# Mutating a nanobody against a BACK domain-containing protein

The starting design was a 122-residue nanobody (VHH), modelled against a mostly helical face of a BACK domain-containing protein from Protopolystoma xenopodis.

Target sequence: MEQDEDFLTLSADQLQQLVSSDKLCVSEEQVLDAVLRWLRHDPVGRQAEAPRLCSRVRFALLPRDCLLHLSRSEEFLTEQPWCKDFLIEALTYHLLPWEERRRIGSDRVKPRAPVGRPKLKK

Starting nanobody: QVQLVESGGGLVQAGGSLRLSCAASGRTFRLNAVGWFRQAPGKERDIVAAILGGSGSTYYADSVKGRFTISRDNAKNTVYLQMNSLKPEDTAVYYCNAVLENLRTGGVYLSWGQGTQVTVSS

Modelled complex:
């Protein structure tokens, strides 16, 4: 239900609180998609919020193929140029052994821990 | 197409030294985080050392600490692995794996070099 058009009316602060939550029961690809859709819903009015909202996407949790696709996408990097550093961080995370990954940062490499029963069958 | 070029491998007696280089071809790509990996016959590819792009922080596997030094020369767009006090167990193919930025398009890549053989005789 959070993927419905209702989330497009949230303020930037409300969206940031939502996507920062460890308790989200969605894939990180869905988190990225939600942030991008929110920004694109009012690009003139919302683009100033993009750096802080994109920083809440946990890029290191994206699948490797998704990371590589985004990192090479001229369209994505033109639209969201601040995400370049997050992609570099995520790819660096995957290069390092587990014990050294703590050096990268805290929030964008932190797994989510959703509560409650799974709602999705697939 | 980005190409990483490793060089500096060869045959050396135990106790000797070699310096490996990892460079991106041309001026289009900037090296960011770089890891050196090695693979001996019949073994898995293991990380040896890494250097992060932003902080310049380094990592070393326990088996090489104190003997190997990873360093970066940004003017030459090259990362080096200085290998001192070499032992026969250091014999392997050495690969660099790097996060690369395309300076023309802004794209970010993760790429492997072709490998360079290091052989340490007793």
């Amino acid at each position: 239900m959070e993927q419905d058009e209702d989330f497009l009316t949230l303020s930037a602060d409300q969206l940031q609180q939502l996507v920062s939550s460890d308790k989200l029961c969605v894939s990180e690809e869905q988190v990225l998609d939600a942030v991008l859709r929110w920004l694109r819903h009012d690009p003139v009015g919302r683009q100033a919020e993009a750096p802080r909202l994109c920083s809440r996407v946990r890029f290191a949790l994206l699948p490797r193929d998704c990371l590589l696709h985004l990192s090479r996408s001229e369209e994505f990097l033109t639209e969201q140029p601040w995400c370049k550093d997050f992609l570099i961080e995520a790819l660096t995370y995957h290069l390092l052994p587990w014990e050294e990954r703590r050096r990268i940062g805290s929030d964008r490499v932190k797994p989510r821990a959703p509560v409650g029963r799974p709602k999705l069958k697939k | 197409q980005v190409q990483l070029v490793e060089s500096g491998g060869g045959l050396v007696q135990a106790g000797g030294s070699l310096r490996l280089s990892c460079a991106a071809s041309g001026r289009t790509f900037r090296l960011n985080a770089v890891g050196w990996f090695r693979q001996a016959p019949g073994k898995e590819r293991d990380i040896v050392a890494a250097i992060l792009g932003g902080s310049g922080s380094t990592y070393y596997a326990d088996s090489v600490k104190g003997r190997f030094t990873i360093s970066r020369d940004n003017a030459k767009n090259t990362v080096y692995l200085q290998m001192n006090s070499l032992k026969p167990e250091d014999t392997a193919v050495y690969y660099c794996n790097a996060v690369l930025e395309n300076l023309r398009t802004g794209g970010v890549y993760l790429s492997w070099g072709q490998g360079t053989q290091v052989t340490v005789s007793s």

All structures and binding effects described here were computed, not measured. Numbering runs sequentially along each chain and follows no antibody scheme.

The binder's CDR3 loop lay across the target's helices. Its Val99 and Val108 met a patch around target Ile88, Glu101 formed a salt bridge with target Lys84, and Tyr109 leaned on target Arg72. Ala33 in CDR1 touched target Thr92, while CDR2 and framework Ile47 covered the target stretch from Leu96 to Arg103.

Each variant was made from the best design so far, called the parent, and compared with it. All mutations were in the binder.

## Gly107Arg + Val108Tyr

In CDR3, Gly107 grazed target Ser71 and Leu77, while Val108 rested against target Lys84 and Ile88 and hydrogen-bonded to Ser71 through its backbone. The variant scored far below the parent and could not be placed reliably on the target. Two large neighboring side chains may have crowded the loop, but their effects were not separated.

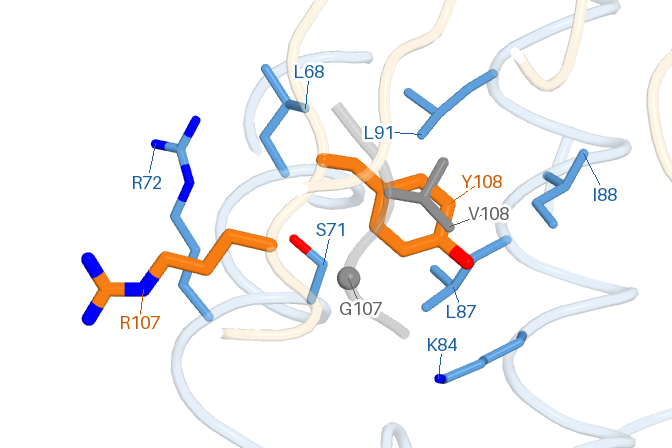
Gly107Arg + Val108Tyr near target Ser71, Lys84 and Ile88, with old side chains gray, new ones orange and target residues blue. In every panel, a dashed line is a polar contact in that particular model; a bond that most other predictions lack is treated as absent in the text.

## Gly35Asp + Tyr109Pro

Gly35 in CDR1 lay just within reach of target Leu95, and Tyr109 contacted target Arg72. Predicted affinity fell steeply, leaving no dependable binding geometry. Aspartate may have put a charge beside a hydrophobic residue, or proline may have distorted the CDR3 backbone.

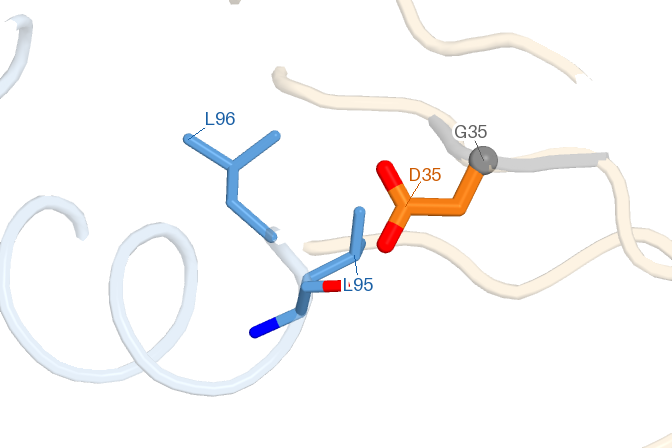
Gly35Asp overlaid on the parent's pose, beside target Leu95 and Leu96.

## Gly35Asn + Tyr59Arg

This pair changed Gly35, near target Leu95, and CDR2's Tyr59, which lay against target Pro97 and Glu100. It scored far below the parent, and its position on the target was uncertain. Asparagine may have lacked room, and arginine, though complementary to Glu100, could have been repelled by target Arg103.

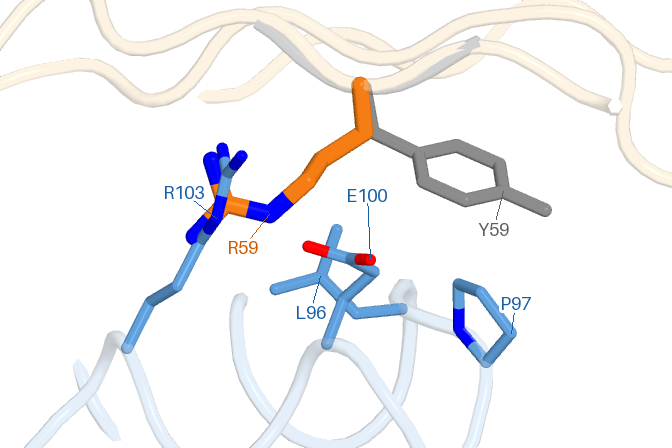
Tyr59Arg overlaid on the parent's pose, with target Pro97, Glu100 and Arg103.

## Gly35His + Tyr109Phe

Here Gly35, at the edge of target Leu95, gained a ring, and Tyr109, against target Arg72, lost its hydroxyl. A large fall in predicted affinity followed, with no trustworthy pose. All three substitutions at position 35 had fared badly, suggesting little space there, although each came with a second mutation.

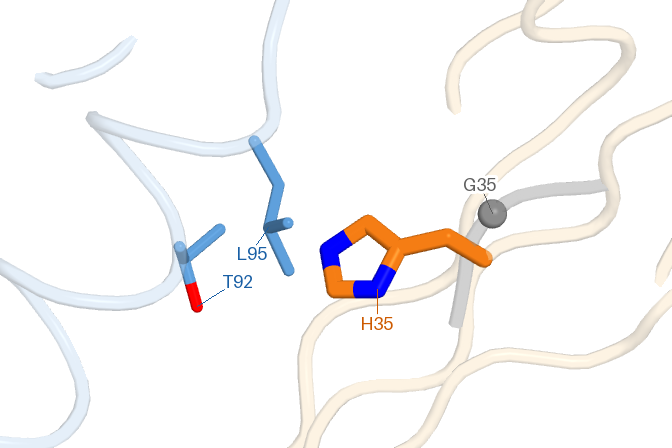
Gly35His with target Thr92 and Leu95.

## Ala33Val

Ala33 presented its methyl group to target Thr92. With valine there, the variant scored below the parent. Val33 reached both Thr92 and Leu95 on the target, but the backbone-to-backbone hydrogen bond between binder Val108 and target Ser71 disappeared. The branched side chain probably shifted how the binder sat, so a local gain carried a cost elsewhere.

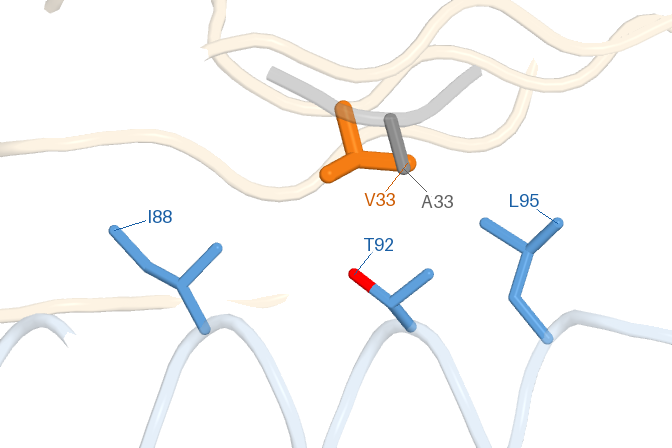
Ala33Val among target Ile88, Thr92 and Leu95.

## Tyr59Lys + Gly107Pro

Tyr59 covered target Pro97 and Glu100, while Gly107 skimmed target Ser71 and Leu77. Predicted affinity fell sharply, and no convincing complex emerged. Losing the aromatic surface could have mattered, as could restricting the backbone next to binder Val108 and its hydrogen bonds.

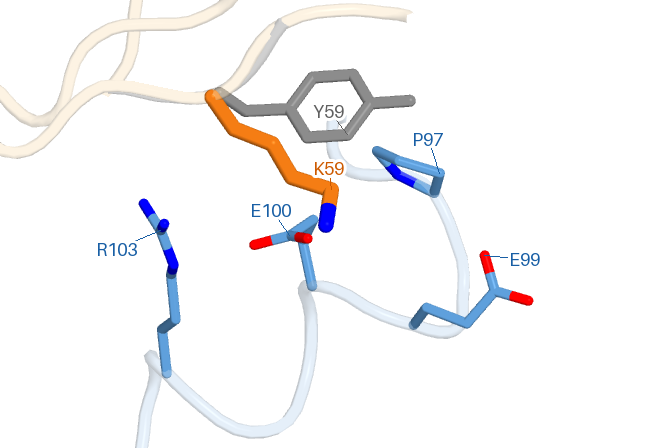
Tyr59Lys superimposed on the parent's pose, near target Pro97, Glu100 and Arg103.

## Val99Glu + Glu101Ser

Val99 sat against target Ile88 and Leu91, and Glu101 touched Ile88 while pairing with target Lys84. The variant scored far below the parent, with no reliable placement. It likely suffered from bringing a carboxylate to a hydrophobic patch, from removing the salt bridge, or from both.

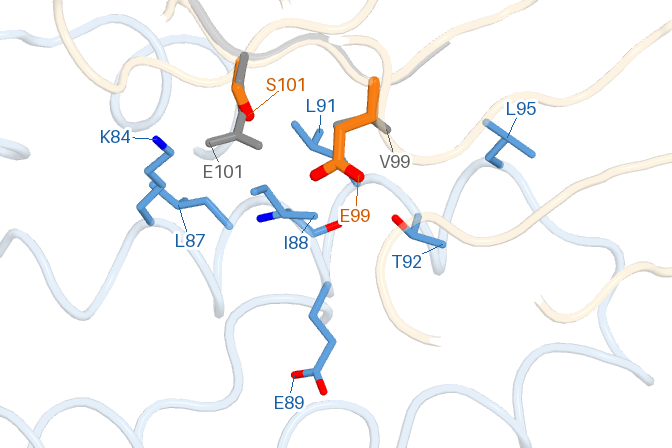
Val99Glu + Glu101Ser overlaid on the parent's pose, with target Lys84, Ile88 and Leu91.

## Val34Ala

Val34 in CDR1 made only marginal contact with target Leu95. Shortening it lowered predicted affinity. Ala34 kept that marginal contact and binder Asn32 gained one with target Ile88, so the contacts did not explain the loss. This position usually points into a nanobody's core, where valine may have supported the loop.

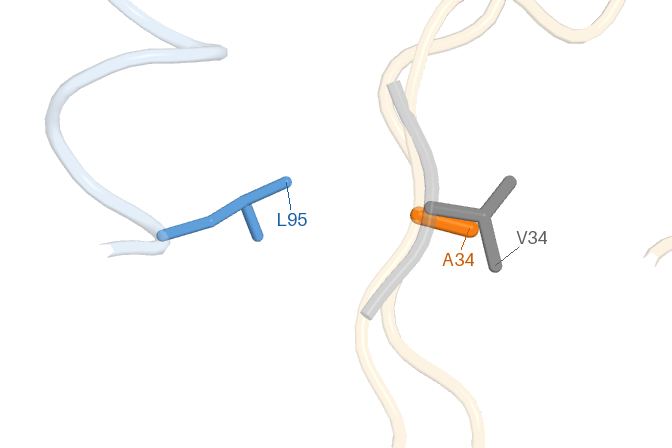
Val34Ala beside target Leu95.

## Asn32Pro + Val108Phe

Asn32 in CDR1 brushed target Ile88 and Thr92, while Val108 met target Lys84 and Ile88 and bonded to Ser71. Predicted affinity rose, and this variant became the parent.

Pro32 settled against Ile88. Phe108 contacted target Ser71, Lys84, Leu87, Ile88 and Leu91, with backbone hydrogen bonds to Ser71 and Arg72. Elsewhere, binder Gly53 gained a backbone hydrogen bond to target Thr92 and binder Leu110 reached target Arg64, although binder Glu101 lost its close packing with Lys84. The phenyl ring probably filled a hydrophobic pocket better than valine, but this pair alone could not apportion the gain.

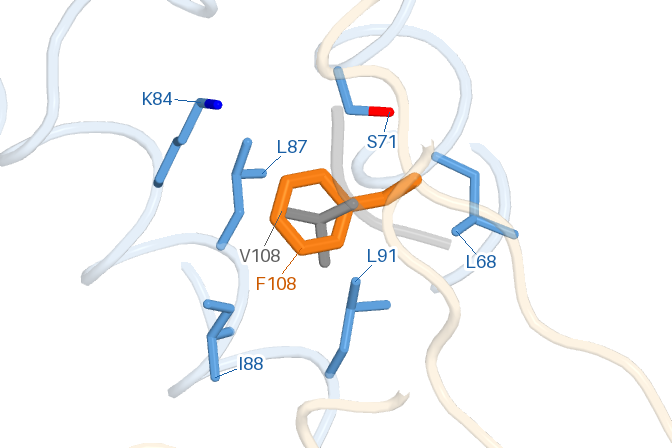
Val108Phe among target Ser71, Lys84, Leu87, Ile88 and Leu91.

## Leu110Asn

Leu110 in CDR3 lay against target Arg64 and Leu68. The asparagine variant scored above the parent and was carried forward. Asn110 kept both contacts and added a hydrogen bond to Arg64. An amide of roughly leucine's size likely suited this partly polar edge because it can accept a hydrogen bond from arginine.

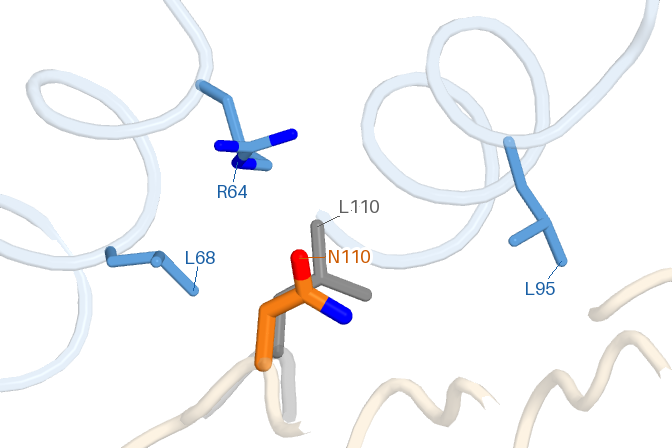
Leu110Asn with target Arg64, Leu68 and Leu95.

## Leu52Tyr + Tyr59Leu

In this parent's CDR2, Leu52 touched target Thr92, Leu96 and Arg103, and Tyr59 touched target Glu100. Swapping them left predicted affinity about unchanged, so the parent was kept. Tyr52 met target Thr92 and Ile104, and Leu59 met Glu100 and Arg103. Binder Ala33 gained contact with Thr92 as binder Gly53 lost its hydrogen bond there, so gains and losses may have cancelled.

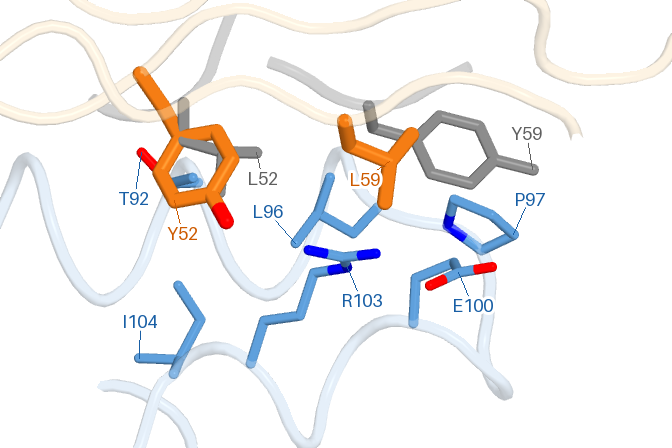
Leu52Tyr + Tyr59Leu with target Thr92, Leu96, Glu100, Arg103 and Ile104.

## Glu101Asp + Asn110Leu

Glu101 held the salt bridge to target Lys84, while Asn110 bonded to target Arg64 and touched Leu68. This variant scored below the parent. Asp101 preserved the salt bridge, whereas Leu110 merely rested against Arg64. The lost hydrogen bond was a likely cause, given the earlier result for Leu110Asn, though the shorter acid may also have contributed.

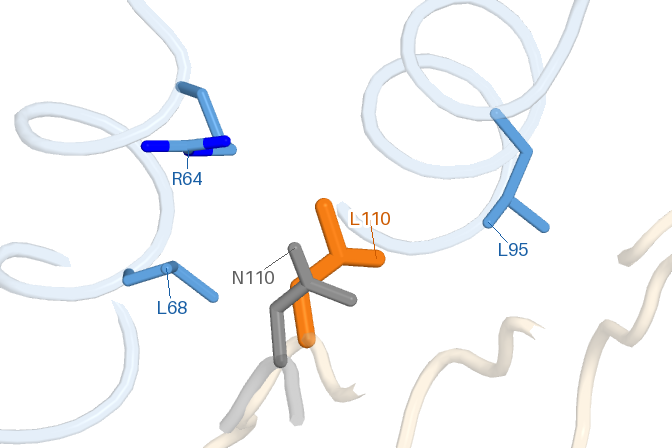
Asn110Leu near target Arg64 and Leu68.

## Gly54Pro + Gly107Tyr

Both glycines made only glancing contacts, Gly54 in CDR2 with target Ile88, and Gly107 with target Ser71 and Arg72. Replacing them raised predicted affinity, and both mutations entered the parent.

Pro54 lay against target Asp85, Ile88 and Glu89. Tyr107 contacted target Arg72 and Glu75 and hydrogen-bonded to Glu75. Each covered surface that glycine could not, and each may have made its loop less flexible, reducing the cost of ordering it on binding.

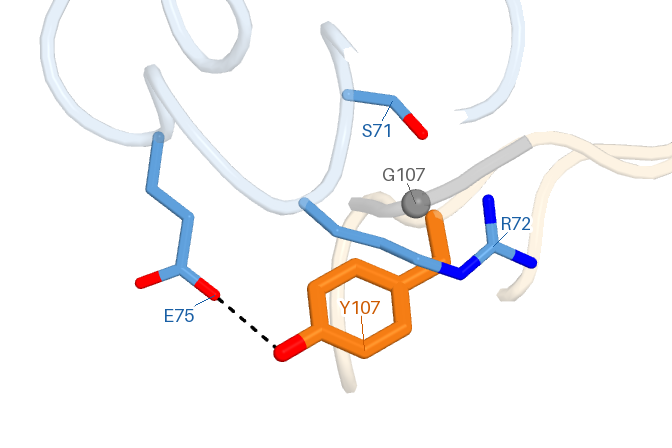
Gly107Tyr with target Ser71, Arg72 and Glu75.

## Phe108Val

This mutation restored the starting residue where Phe108 lay among target Ser71, Lys84, Leu87, Ile88 and Leu91. Predicted affinity fell a long way. Val108 retained the backbone hydrogen bonds but did not reach Ile88 or Leu91.

Binder Leu52, Pro54 and Tyr59 also lost contacts, and new ones from binder Asn97 and Gly106 did not compensate. This single change isolated the importance of Phe108, whose ring probably both filled the pocket and held the binder where CDR2 could engage.

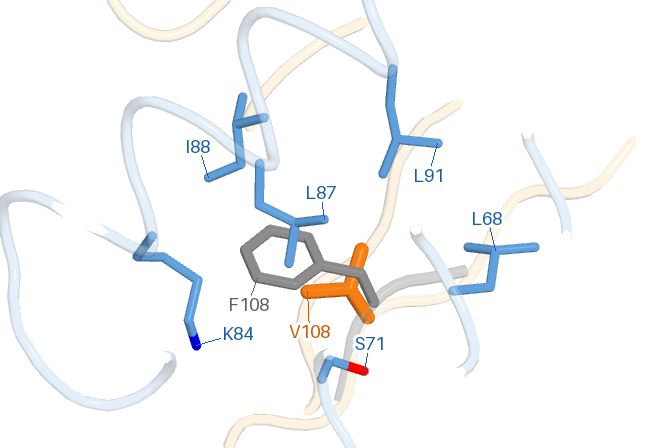
Phe108Val among target Ser71, Lys84, Leu87, Ile88 and Leu91.

## Phe108Val + Asn110Leu

Two starting residues returned together, replacing Phe108 in the pocket and Asn110 at target Arg64 and Leu68. The variant scored far below the parent. Val108 touched target Lys84 and Ile88 but missed Leu87 and Leu91, and Leu110 offered Arg64 no hydrogen bond. Other contacts shifted too, and binder Gly53 lost its bond to target Thr92. Judging from Phe108Val alone, removing the ring could explain much of the fall.

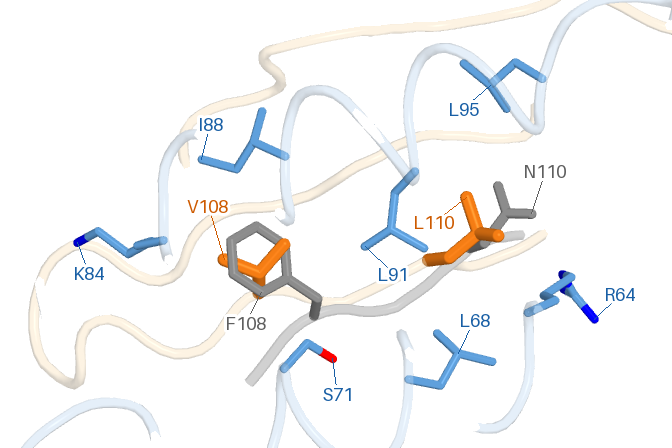
Phe108Val + Asn110Leu with target Arg64, Leu68, Lys84, Ile88 and Leu91.

## Arg30Lys + Tyr107Ser

Arg30 in CDR1 lightly touched target Lys84 and Ile88, while Tyr107 engaged target Arg72 and Glu75. Predicted affinity fell, and the parent stood. Lys30 had no consistent target contact, and Ser107 kept Arg72 but lost Glu75. Serine was probably too short to deliver its hydroxyl to that carboxylate, although an effect of Arg30Lys could not be excluded.

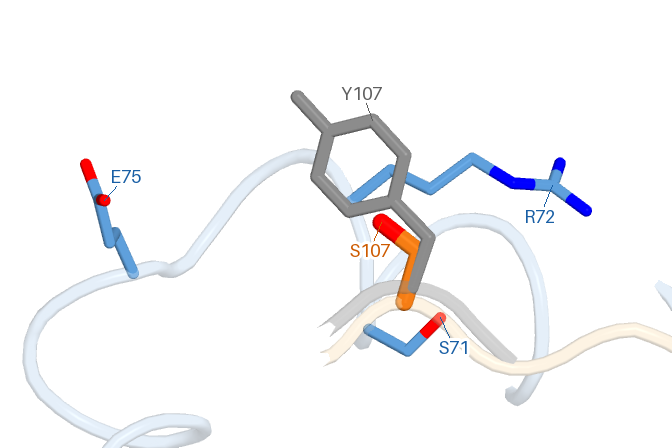
Tyr107Ser beside target Ser71, Arg72 and Glu75.

## The final design and what the target favored

The best design carried Asn32Pro + Gly54Pro + Gly107Tyr + Val108Phe + Leu110Asn. It scored far above the starting nanobody, and its interface was predicted with confidence.

Final sequence: QVQLVESGGGLVQAGGSLRLSCAASGRTFRLPAVGWFRQAPGKERDIVAAILGPSGSTYYADSVKGRFTISRDNAKNTVYLQMNSLKPEDTAVYYCNAVLENLRTGYFYNSWGQGTQVTVSS

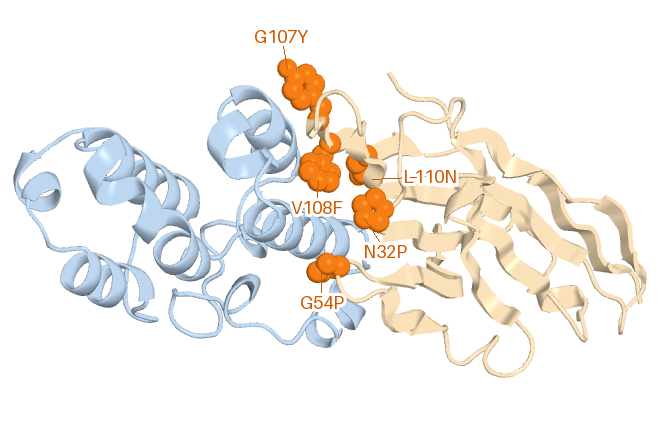
The whole final complex, with the target pale blue, the binder pale orange and side chains that differ from the start as orange spheres.

The predictions favored a hydrophobic center with polar partners around its rim. The clearest preference was for phenylalanine at binder position 108, against target Leu87, Ile88 and Leu91, with its backbone bonded to target Ser71 and Arg72. Binder Val99, Pro32 and Pro54 added compact nonpolar surface on the same patch, though neither proline was tested alone.

At the rim, the predictions favored an amide at 110 for target Arg64 and, less directly, a tyrosine at 107 for target Glu75 and an acid at 101 for target Lys84. Binder Phe37, Ile47, Leu52, Gly53 and Tyr59 covered the target from Thr92 to Arg103, where positions 52 and 59 tolerated an exchange of leucine and tyrosine.

The changes to avoid, by these predictions, were shrinking 108 or 34 and enlarging 33. On the weaker evidence of paired mutations, they also included a polar or charged side chain at 35, a charge at 59 or 99, and proline at 107 or 109. Bulk alone was not enough, as Gly107Arg + Val108Tyr showed: the favored side chains matched the target chemistry in front of them.